Substitutions in a minibinder against an AIG2 family protein

The target is an AIG2 family protein from Cyanobacteriota.

Target sequence: MSFPVRQAAQHPADAMFYYFAYGSCMCPVDLKRSLGEKTHIYVIGPAQLKGYRLGFYSYSALRHSGVLDIIKDKSGVVEGVLYQLPWRLSAHLDEREGVLQNWYRQEIISVSSSDRLYQNVRTYVVVDKLTEELAPNDWYFNVVLRGAVTCGLTEQYCWNLFNHMHQLQQRYTHNQILRSA

Starting minibinder: MKSFLKEILKRYGKHFSKDMIKNLALMLFYFENDDIDDDIYDELVEEIFSEDNPDYYDYFKYDN

Predicted structure:
Amino acid sequence: MSFPVRQAAQHPADAMFYYFAYGSCMCPVDLKRSLGEKTHIYVIGPAQLKGYRLGFYSYSALRHSGVLDIIKDKSGVVEGVLYQLPWRLSAHLDEREGVLQNWYRQEIISVSSSDRLYQNVRTYVVVDKLTEELAPNDWYFNVVLRGAVTCGLTEQYCWNLFNHMHQLQQRYTHNQILRSA
Amino acid sequence: MKSFLKEILKRYGKHFSKDMIKNLALMLFYFENDDIDDDIYDELVEEIFSEDNPDYYDYFKYDN
């Protein structure tokens, strides 16, 4: 008696993978620019990542802007957009995130969307995190807010996200006033 | 979501840049028009915010 040992393997290019975006990639237009094709057809929907919190722990010198990251936090929840992407886009996504340059790295997580748990989901996290947050500029603020709102994150999270970014921008202005006094 | 966008405009609109105002208006337009699909909305976003300025759309930027 023998067990069936082999099934036909799918090509890696035909395979799909789950991807969770929490920053500028929540907007399919902005992700399209990076991947070279429309991405809204790959959107599963809004999703929640428990055990993390959002923060601006990276800086883009080209943008003069704080940019988004996530960090483990037992009481935290991050909302974002869940995609199911073809594997052929995996290397393009890594390139966009600067994985070879150690700017972001892949992290495997679980997220929930519409009461369904998705496991083995890829996201990206900053490798060398800042100790203090840096404010986004207005362009980054707008891109992130547009992605969050139009892809259907909860209204409470969108308020929290807006206030987070707005308060960071106000803190910079306040610190400049104090230094000039 | 419409109430969120309107409240932001009410509280902060006087101090927003033109680009923030355009962004909020486009999002409101999306939610006020049931027959706007995602392809049409994406084309509008791209057209309105498409810039020749590489500082805004640099393909070498790294953020998630």
């Amino acid at each position: 008696m023998s067990f069936p040992v082999r099934q036909a393997a799918q090509h890696p290019a035909d395979a799909m993978f789950y991807y969770f975006a929490y920053g500028s990639c929540m907007c399919p237009v902005d992700l399209k620019r990076s991947l070279g094709e429309k991405t809204h057809i790959y959107v599963i929907g809004p999703a929640q990542l428990k055990g993390y919190r959002l923060g601006f722990y990276s800086y883009s010198a080209l943008r003069h802007s704080g940019v988004l990251d996530i960090i483990k936090d037992k009481s935290g929840v991050v909302e974002g957009v869940l995609y199911q992407l073809p594997w052929r886009l995996s290397a393009h996504l890594d390139e966009r995130e600067g994985v070879l340059q150690n700017w972001y790295r892949q992290e495997i997580i679980s997220v929930s969307s519409s009461d369904r748990l998705y496991q083995n989901v890829r996201t990206y996290v900053v490798v060398d995190k800042l100790t203090e947050e840096l404010a986004p500029n207005d362009w980054y603020f707008n891109v992130v807010l547009r992605g969050a709102v139009t892809c259907g994150l909860t209204e409470q999270y969108c308020w929290n996200l807006f206030n987070h970014m707005h308060q960071l921008q106000q803190r910079y202005t306040h610190n400049q006033i104090l230094r000039s006094a | 979501m419409k109430s969120f966008l309107k409240e932001i405009l009410k509280r902060y609109g006087k101090h927003f840049s033109k680009d923030m105002i355009k962004n909020l208006a486009l999002m409101l337009f999306y939610f006020e028009n049931d027959d706007i699909d995602d392809d049409i909305y994406d084309e509008l976003v791209e057209e309105i915010f498409s810039e020749d300025n590489p500082d805004y759309y640099d393909y070498f930027k790294y953020d998630n």

All structures and binding outcomes here are computed from modelled interfaces, not measured.

The first variant changes binder methionine 1 to isoleucine and phenylalanine 31 to tyrosine. Both original residues touch target Val149, and Met1 also meets target Cys158. Against the starting design, the variant loses on predicted affinity and is dropped. Ile1 moves to target Glu155, while Tyr31 hydrogen-bonds to the Val149 backbone, perhaps too little to repay the lost methionine packing.

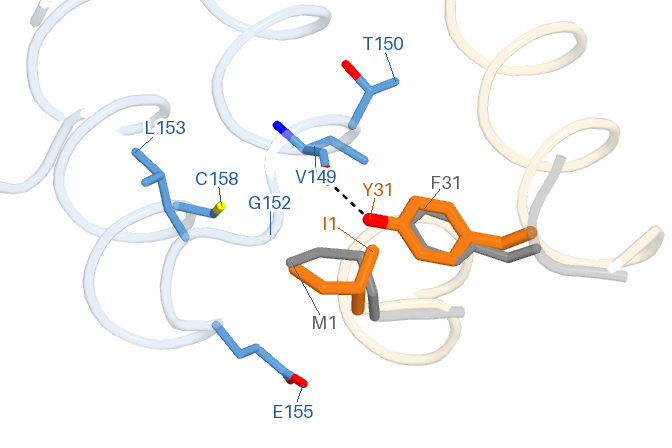
Methionine 1 to isoleucine and phenylalanine 31 to tyrosine near target Val149 and Glu155, with old side chains gray, new ones orange and target residues blue. The close-ups each come from a single predicted structure, whose polar contacts are dashed; the text counts only contacts that most of the models share.

Binder phenylalanine 4 goes to tyrosine and tyrosine 12 to methionine. Phe4 sits among target Leu145, Val149, Glu155, Cys158 and Trp159, and Tyr12 against target Phe162 and His166. The prediction is a large setback, and neither substitution stays. No reliable pose emerges; a hydroxyl may be unwelcome in the mostly nonpolar surroundings of position 4.

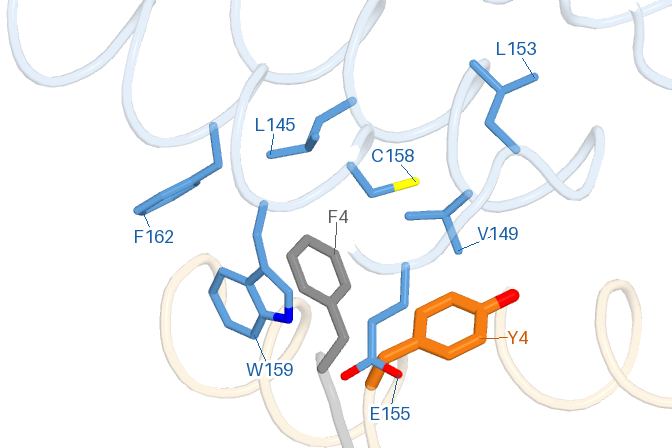
Phenylalanine 4 to tyrosine among target Leu145, Val149 and Trp159.

In the binder's loops, phenylalanine 16 goes to leucine and asparagine 53 to aspartate. Phe16 touches target Phe162, while Asn53 has no regular partner. With these introduced, predicted affinity rises, and this becomes the working design. Leu16 keeps the Phe162 contact, and Asp53 forms a salt bridge with target Arg33 and touches target Trp139. Binder Tyr12, Ser17 and Asp19 gain hydrogen bonds to target Asn163, Asp138 and Asn142, respectively, suggesting a better seating that either substitution could cause.

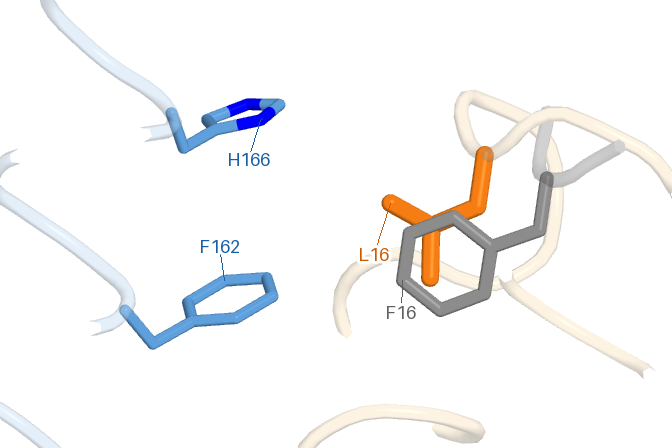
Phenylalanine 16 to leucine beside target Phe162 and His166.

In binder helix 4, aspartate 55 goes to phenylalanine and aspartate 58 to leucine. Asp55 has no stable contact, and Asp58 grazes target Leu62. The variant loses to the working design on modelled affinity. Both new residues reach target Leu62, and Phe55 also meets target Arg63 and Trp139. However, the binder shifts, and the loss of its Leu16 packing and Tyr12 and Asp19 hydrogen bonds may outweigh these gains.

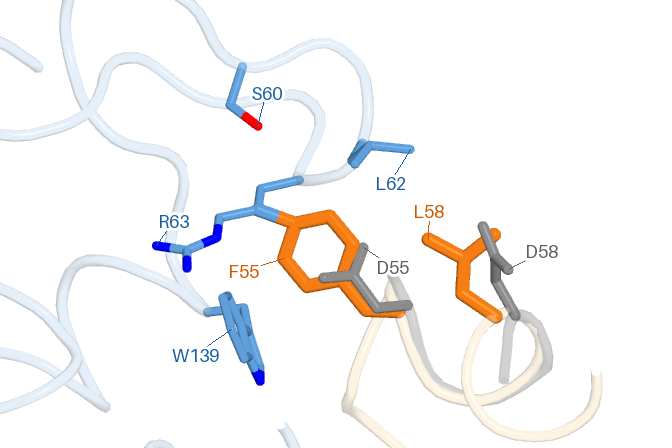
Aspartate 55 to phenylalanine and aspartate 58 to leucine near target Leu62, Arg63 and Trp139.

Binder isoleucine 8 goes to valine and methionine 27 to tryptophan. Ile8 rests on target Trp159 and Phe162, and Met27 on target Leu145, Arg146 and Val149. The computed result is a large setback, so both are discarded. The binder cannot be placed with confidence. Tryptophan may crowd the target helix, or valine may leave a gap.

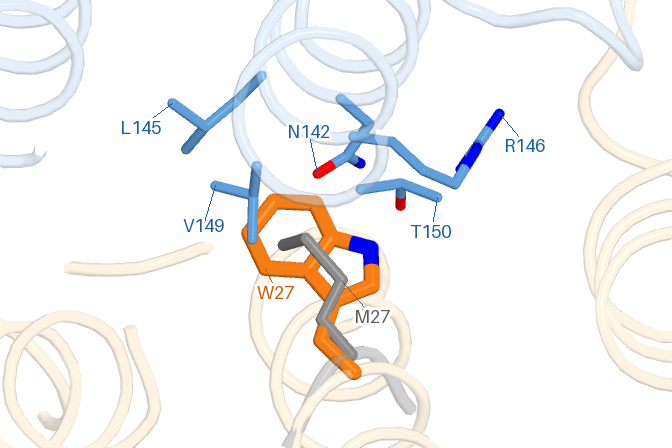
Methionine 27 to tryptophan beside target Leu145, Arg146 and Val149.

Binder methionine 20 goes to isoleucine and tyrosine 62 to leucine. Met20, in helix 2, touches target Asp138 and Phe141; Tyr62, in the tail, touches target Gly98 and Gln101. With this pair, expected affinity rises, and both are carried forward. Ile20 keeps the same partners, while binder Leu62 only brushes target Glu95. The contacts do not explain the gain.

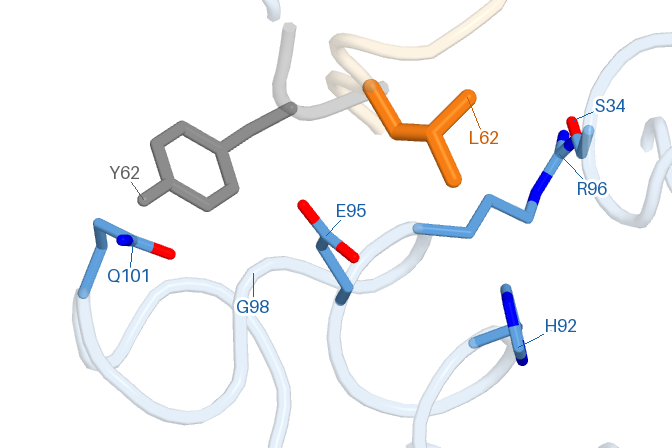
Tyrosine 62 to leucine near target Glu95, Gly98 and Gln101.

Binder leucine 16 goes to glutamine and serine 17 to valine. Leu16 lies against target Phe162, and Ser17 hydrogen-bonds to target Asp138. Against the working design, the variant loses heavily on predicted affinity. It has no dependable pose, plausibly because a polar group now faces the aromatic ring and valine cannot bond to the carboxylate.

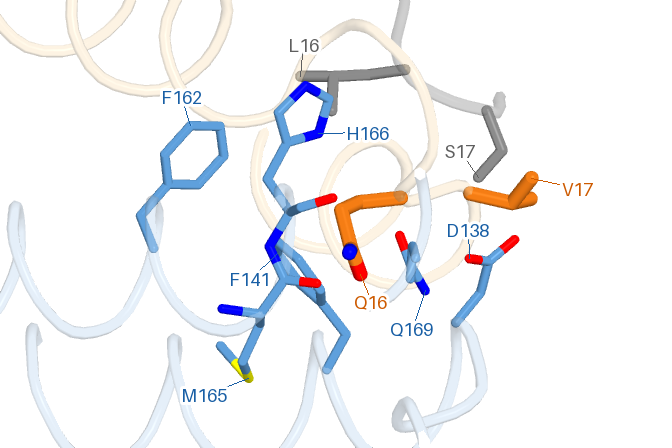
Leucine 16 to glutamine and serine 17 to valine, laid onto the earlier design's pose near target Asp138 and Phe162.

Binder tyrosine 12 goes to arginine and tyrosine 41 to isoleucine. Tyr12 contacts target Trp159, Phe162 and His166 and bonds to Asn163; Tyr41, in helix 3, touches target Thr150. The modelled outcome is a large setback, and neither is kept. Arg12 retains only Phe162, Ile41 disengages, and binder Glu46 loses its salt bridge to target Lys32. Lost aromatic packing probably contributes.

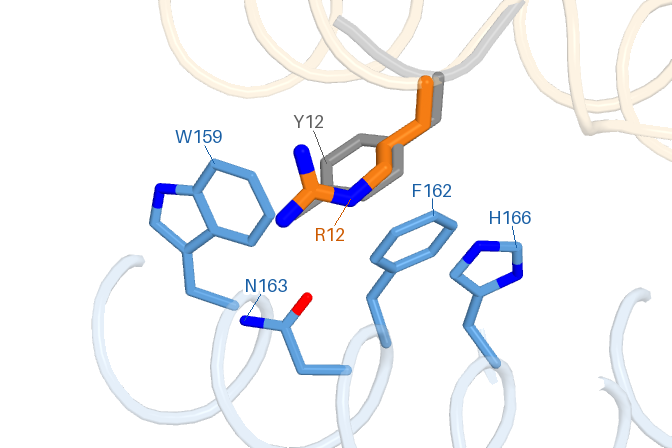
Tyrosine 12 to arginine beside target Trp159, Phe162 and His166.

Binder tyrosine 12 goes to phenylalanine and methionine 27 to valine, altering that same aromatic contact and the one with target Leu145, Arg146 and Val149. With these in place, predicted affinity falls, and the working design stands. Phe12 keeps the ring packing but cannot bond to target Asn163, Val27 no longer reaches Leu145, and the pose shifts. Either loss could matter.

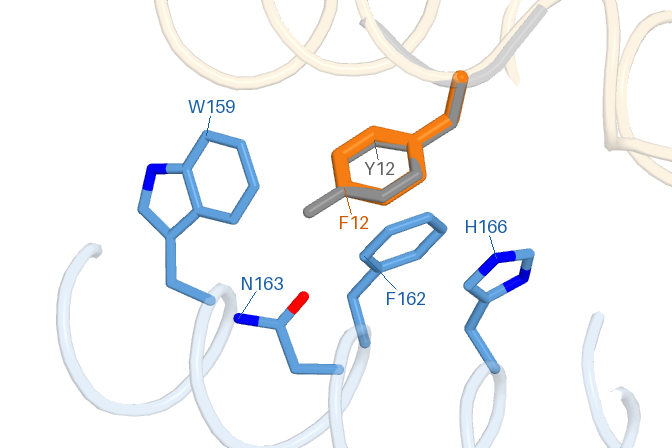
Tyrosine 12 to phenylalanine near target Phe162 and Asn163.

Binder isoleucine 8 goes to leucine and aspartate 53 to lysine. Ile8 touches target Trp159 and Phe162; Asp53 pairs with target Arg33 but also lies near target Asp30. The variant about ties on computed affinity and is not adopted. Leu8 keeps both aromatic partners, and Lys53 turns to target His64. The salt bridge appears dispensable, perhaps because nearby repulsion offsets it.

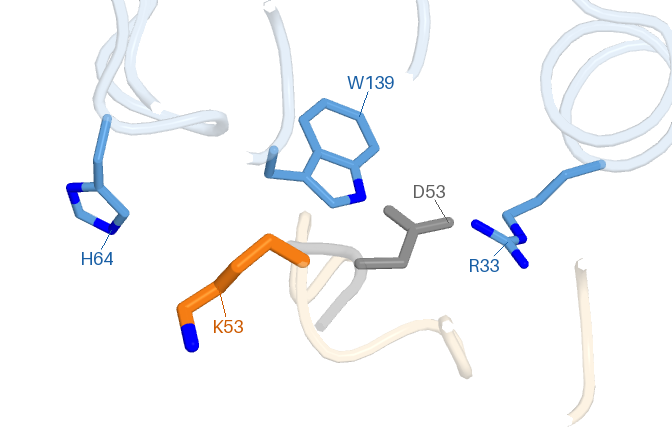
Aspartate 53 to lysine near target Arg33, His64 and Trp139.

Binder isoleucine 8 goes to phenylalanine and phenylalanine 60 to lysine. Ile8 sits on target Trp159 and Phe162, while Phe60 has no consistent contact. The prediction is a setback, and both are dropped. Phe8 keeps the same partners and Lys60 finds none, so the contacts offer no clear cause.

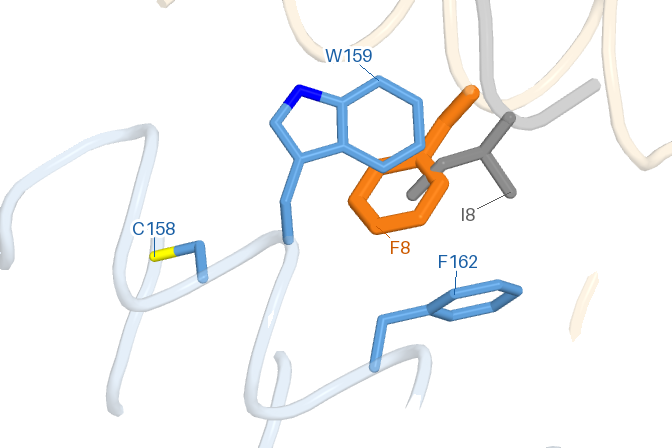
Isoleucine 8 to phenylalanine beside target Trp159 and Phe162.

Binder tyrosine 12 goes to isoleucine and proline 54 to tryptophan. Tyr12 spans target Trp159, Phe162, Asn163 and His166, and Pro54 touches target Arg63 and Trp139. With these introduced, modelled affinity falls sharply, and neither stays. Ile12 holds only Phe162, Trp54 has no lasting contact, and binder Asp53 and Asp55 lose their salt bridges. Both the missing ring and a disturbed start to helix 4 may contribute.

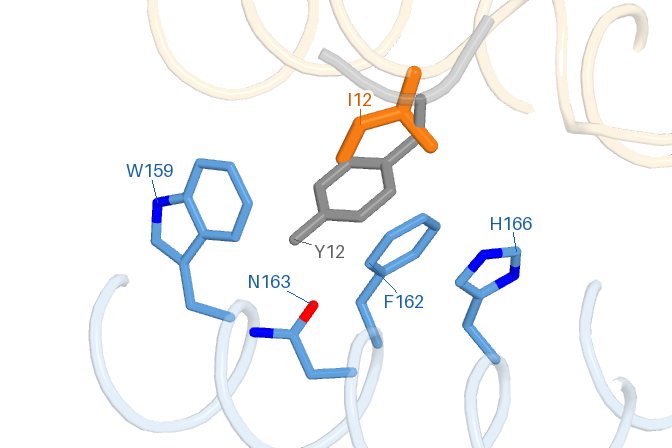
Tyrosine 12 to isoleucine near target Trp159, Phe162 and His166.

Binder glutamate 46 goes to histidine and aspartate 52 to phenylalanine. Glu46 touches target Val29 and pairs with target Lys32; Asp52 skims target Trp139. Against the working design, the variant loses on expected affinity. His46 hydrogen-bonds to target Arg33 instead, and Phe52 adds little. Giving up the salt bridge is a likely cost.

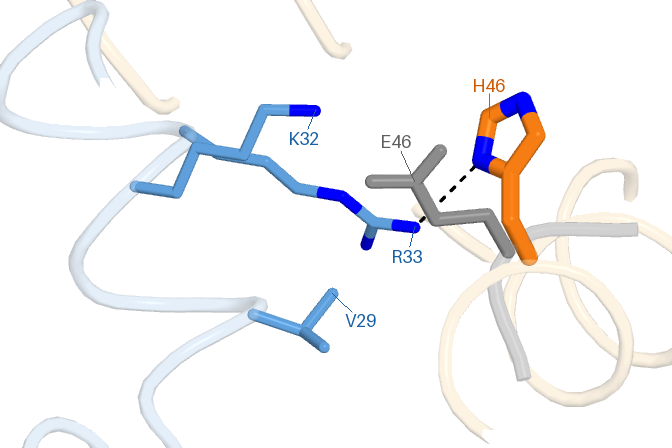
Glutamate 46 to histidine near target Val29, Lys32 and Arg33.

Binder asparagine 23 goes to glutamine and aspartate 42 to phenylalanine. Asn23 hydrogen-bonds to target Asn142 and Arg146; Asp42 touches target Val29 and bonds to target His40. The computed result is a large setback, and both are discarded. Gln23 keeps those bonds, while Phe42 trades its bond for packing against target Pro28, Val29, His40 and Thr150. These contacts do not account for so large a drop.

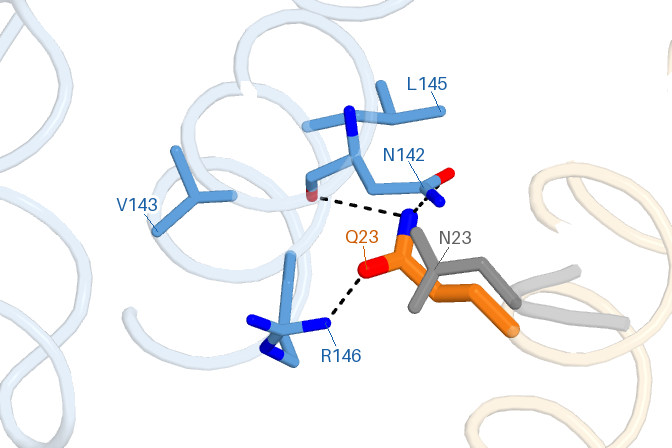
Asparagine 23 to glutamine beside target Asn142 and Arg146.

Binder leucine 16 and serine 17, which meet target Phe162 and Asp138 respectively, each go to proline. With this pair, predicted affinity falls steeply, and the working design is unchanged. No trustworthy pose results. Consecutive prolines may distort the loop, besides removing the serine hydroxyl.

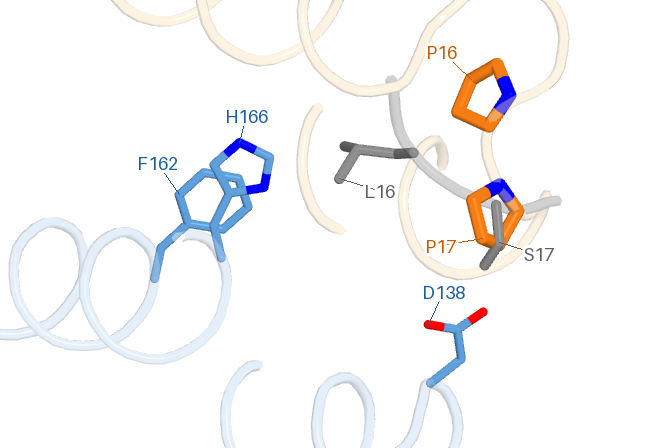
Leucine 16 to proline and serine 17 to proline near target Asp138 and Phe162.

In binder helix 2, aspartate 19 goes to isoleucine and asparagine 23 to aspartate. Asp19 lies near the like-charged target Asp138 and bonds through its backbone to target Asn142; Asn23 bonds to target Asn142 and Arg146. The variant wins on predicted affinity and becomes the working design. Ile19 keeps the backbone bond and covers target Asp138 and Trp139, while Asp23 forms a salt bridge with Arg146. Better charge matching probably helps, though neither substitution is tested alone.

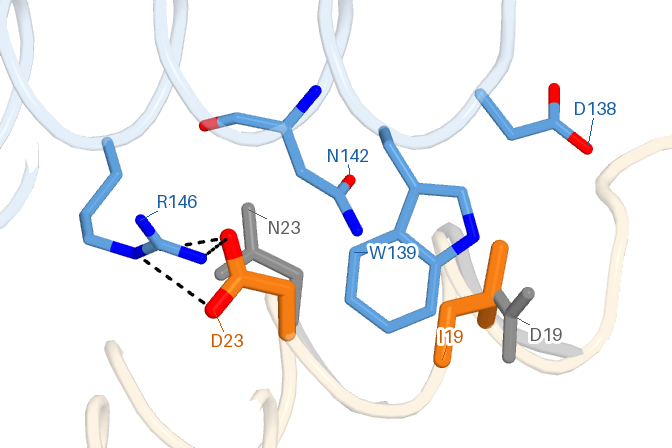
Asparagine 23 to aspartate and aspartate 19 to isoleucine beside target Asp138, Trp139 and Arg146.

Binder phenylalanine 31 goes to leucine and aspartate 53 to serine. Phe31 touches target Val149, and Asp53 by now has no settled partner. The modelled change is roughly neutral and is not kept. Leu31 grazes Val149, and Ser53 brushes target Arg33 and Trp139, suggesting that both positions are peripheral.

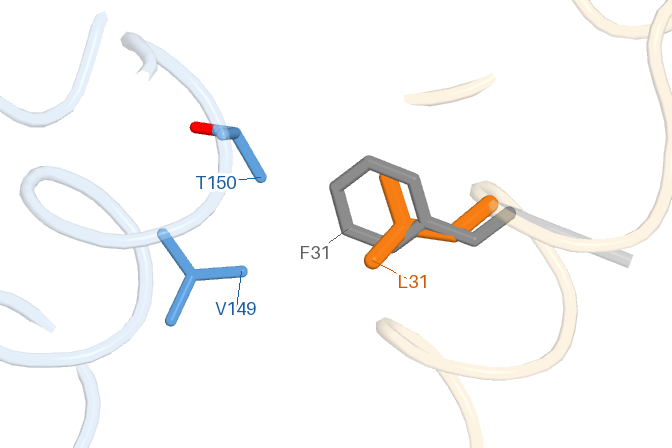
Phenylalanine 31 to leucine near target Val149 and Thr150.

In binder helix 3, isoleucine 40 and aspartate 42 each go to glutamate. Ile40 has no regular target contact, while Asp42 meets target Val29 and His40. With these introduced, computed affinity falls, and both are dropped. Glu42 keeps its partners and Glu40 gains none, but binder Tyr30 and Val45 leave target Thr150 and Val29, respectively. The helix may sit less well.

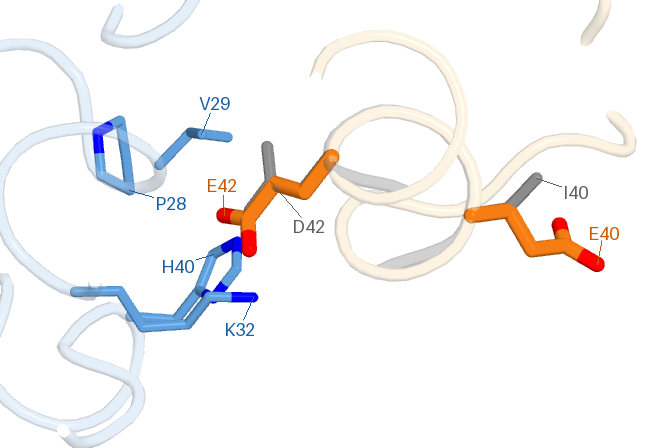
Aspartate 42 to glutamate and isoleucine 40 to glutamate near target Val29 and His40.

The best design carries Leu16, Ile19, Ile20, Asp23, Asp53 and Leu62, and is predicted to bind far better than the start, with a confidently modelled interface.

Final sequence: MKSFLKEILKRYGKHLSKIIIKDLALMLFYFENDDIDDDIYDELVEEIFSEDDPDYYDYFKLDN

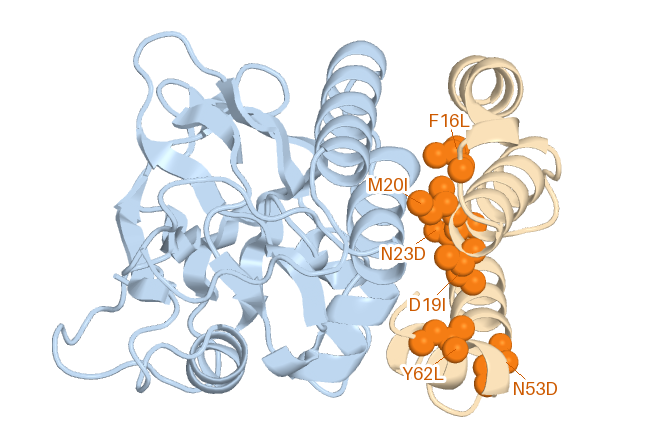
The final complex, with the target pale blue, the binder pale orange and side chains that differ from the start as orange spheres.

The predictions favor nonpolar cover for target Val149, Trp159 and Phe162, supplied by binder Met1, Phe4, isoleucine or leucine at 8, Tyr12, Leu16 and Met27. Around target Asp138, Trp139 and Phe141, they favor a hydrogen-bonding serine at binder position 17 and isoleucines at 19 and 20. Acidic side chains suit binder positions 23, 42 and 46, facing target Arg146, His40 and Lys32, respectively, while position 53 appears tolerant.

Because the substitutions come in pairs, each preference is an inference. The predictions argue against replacing binder Tyr12, putting prolines in the loop at 16 and 17, markedly resizing residue 27, or adding bulky nonpolar groups that gain contact at the expense of existing hydrogen bonds.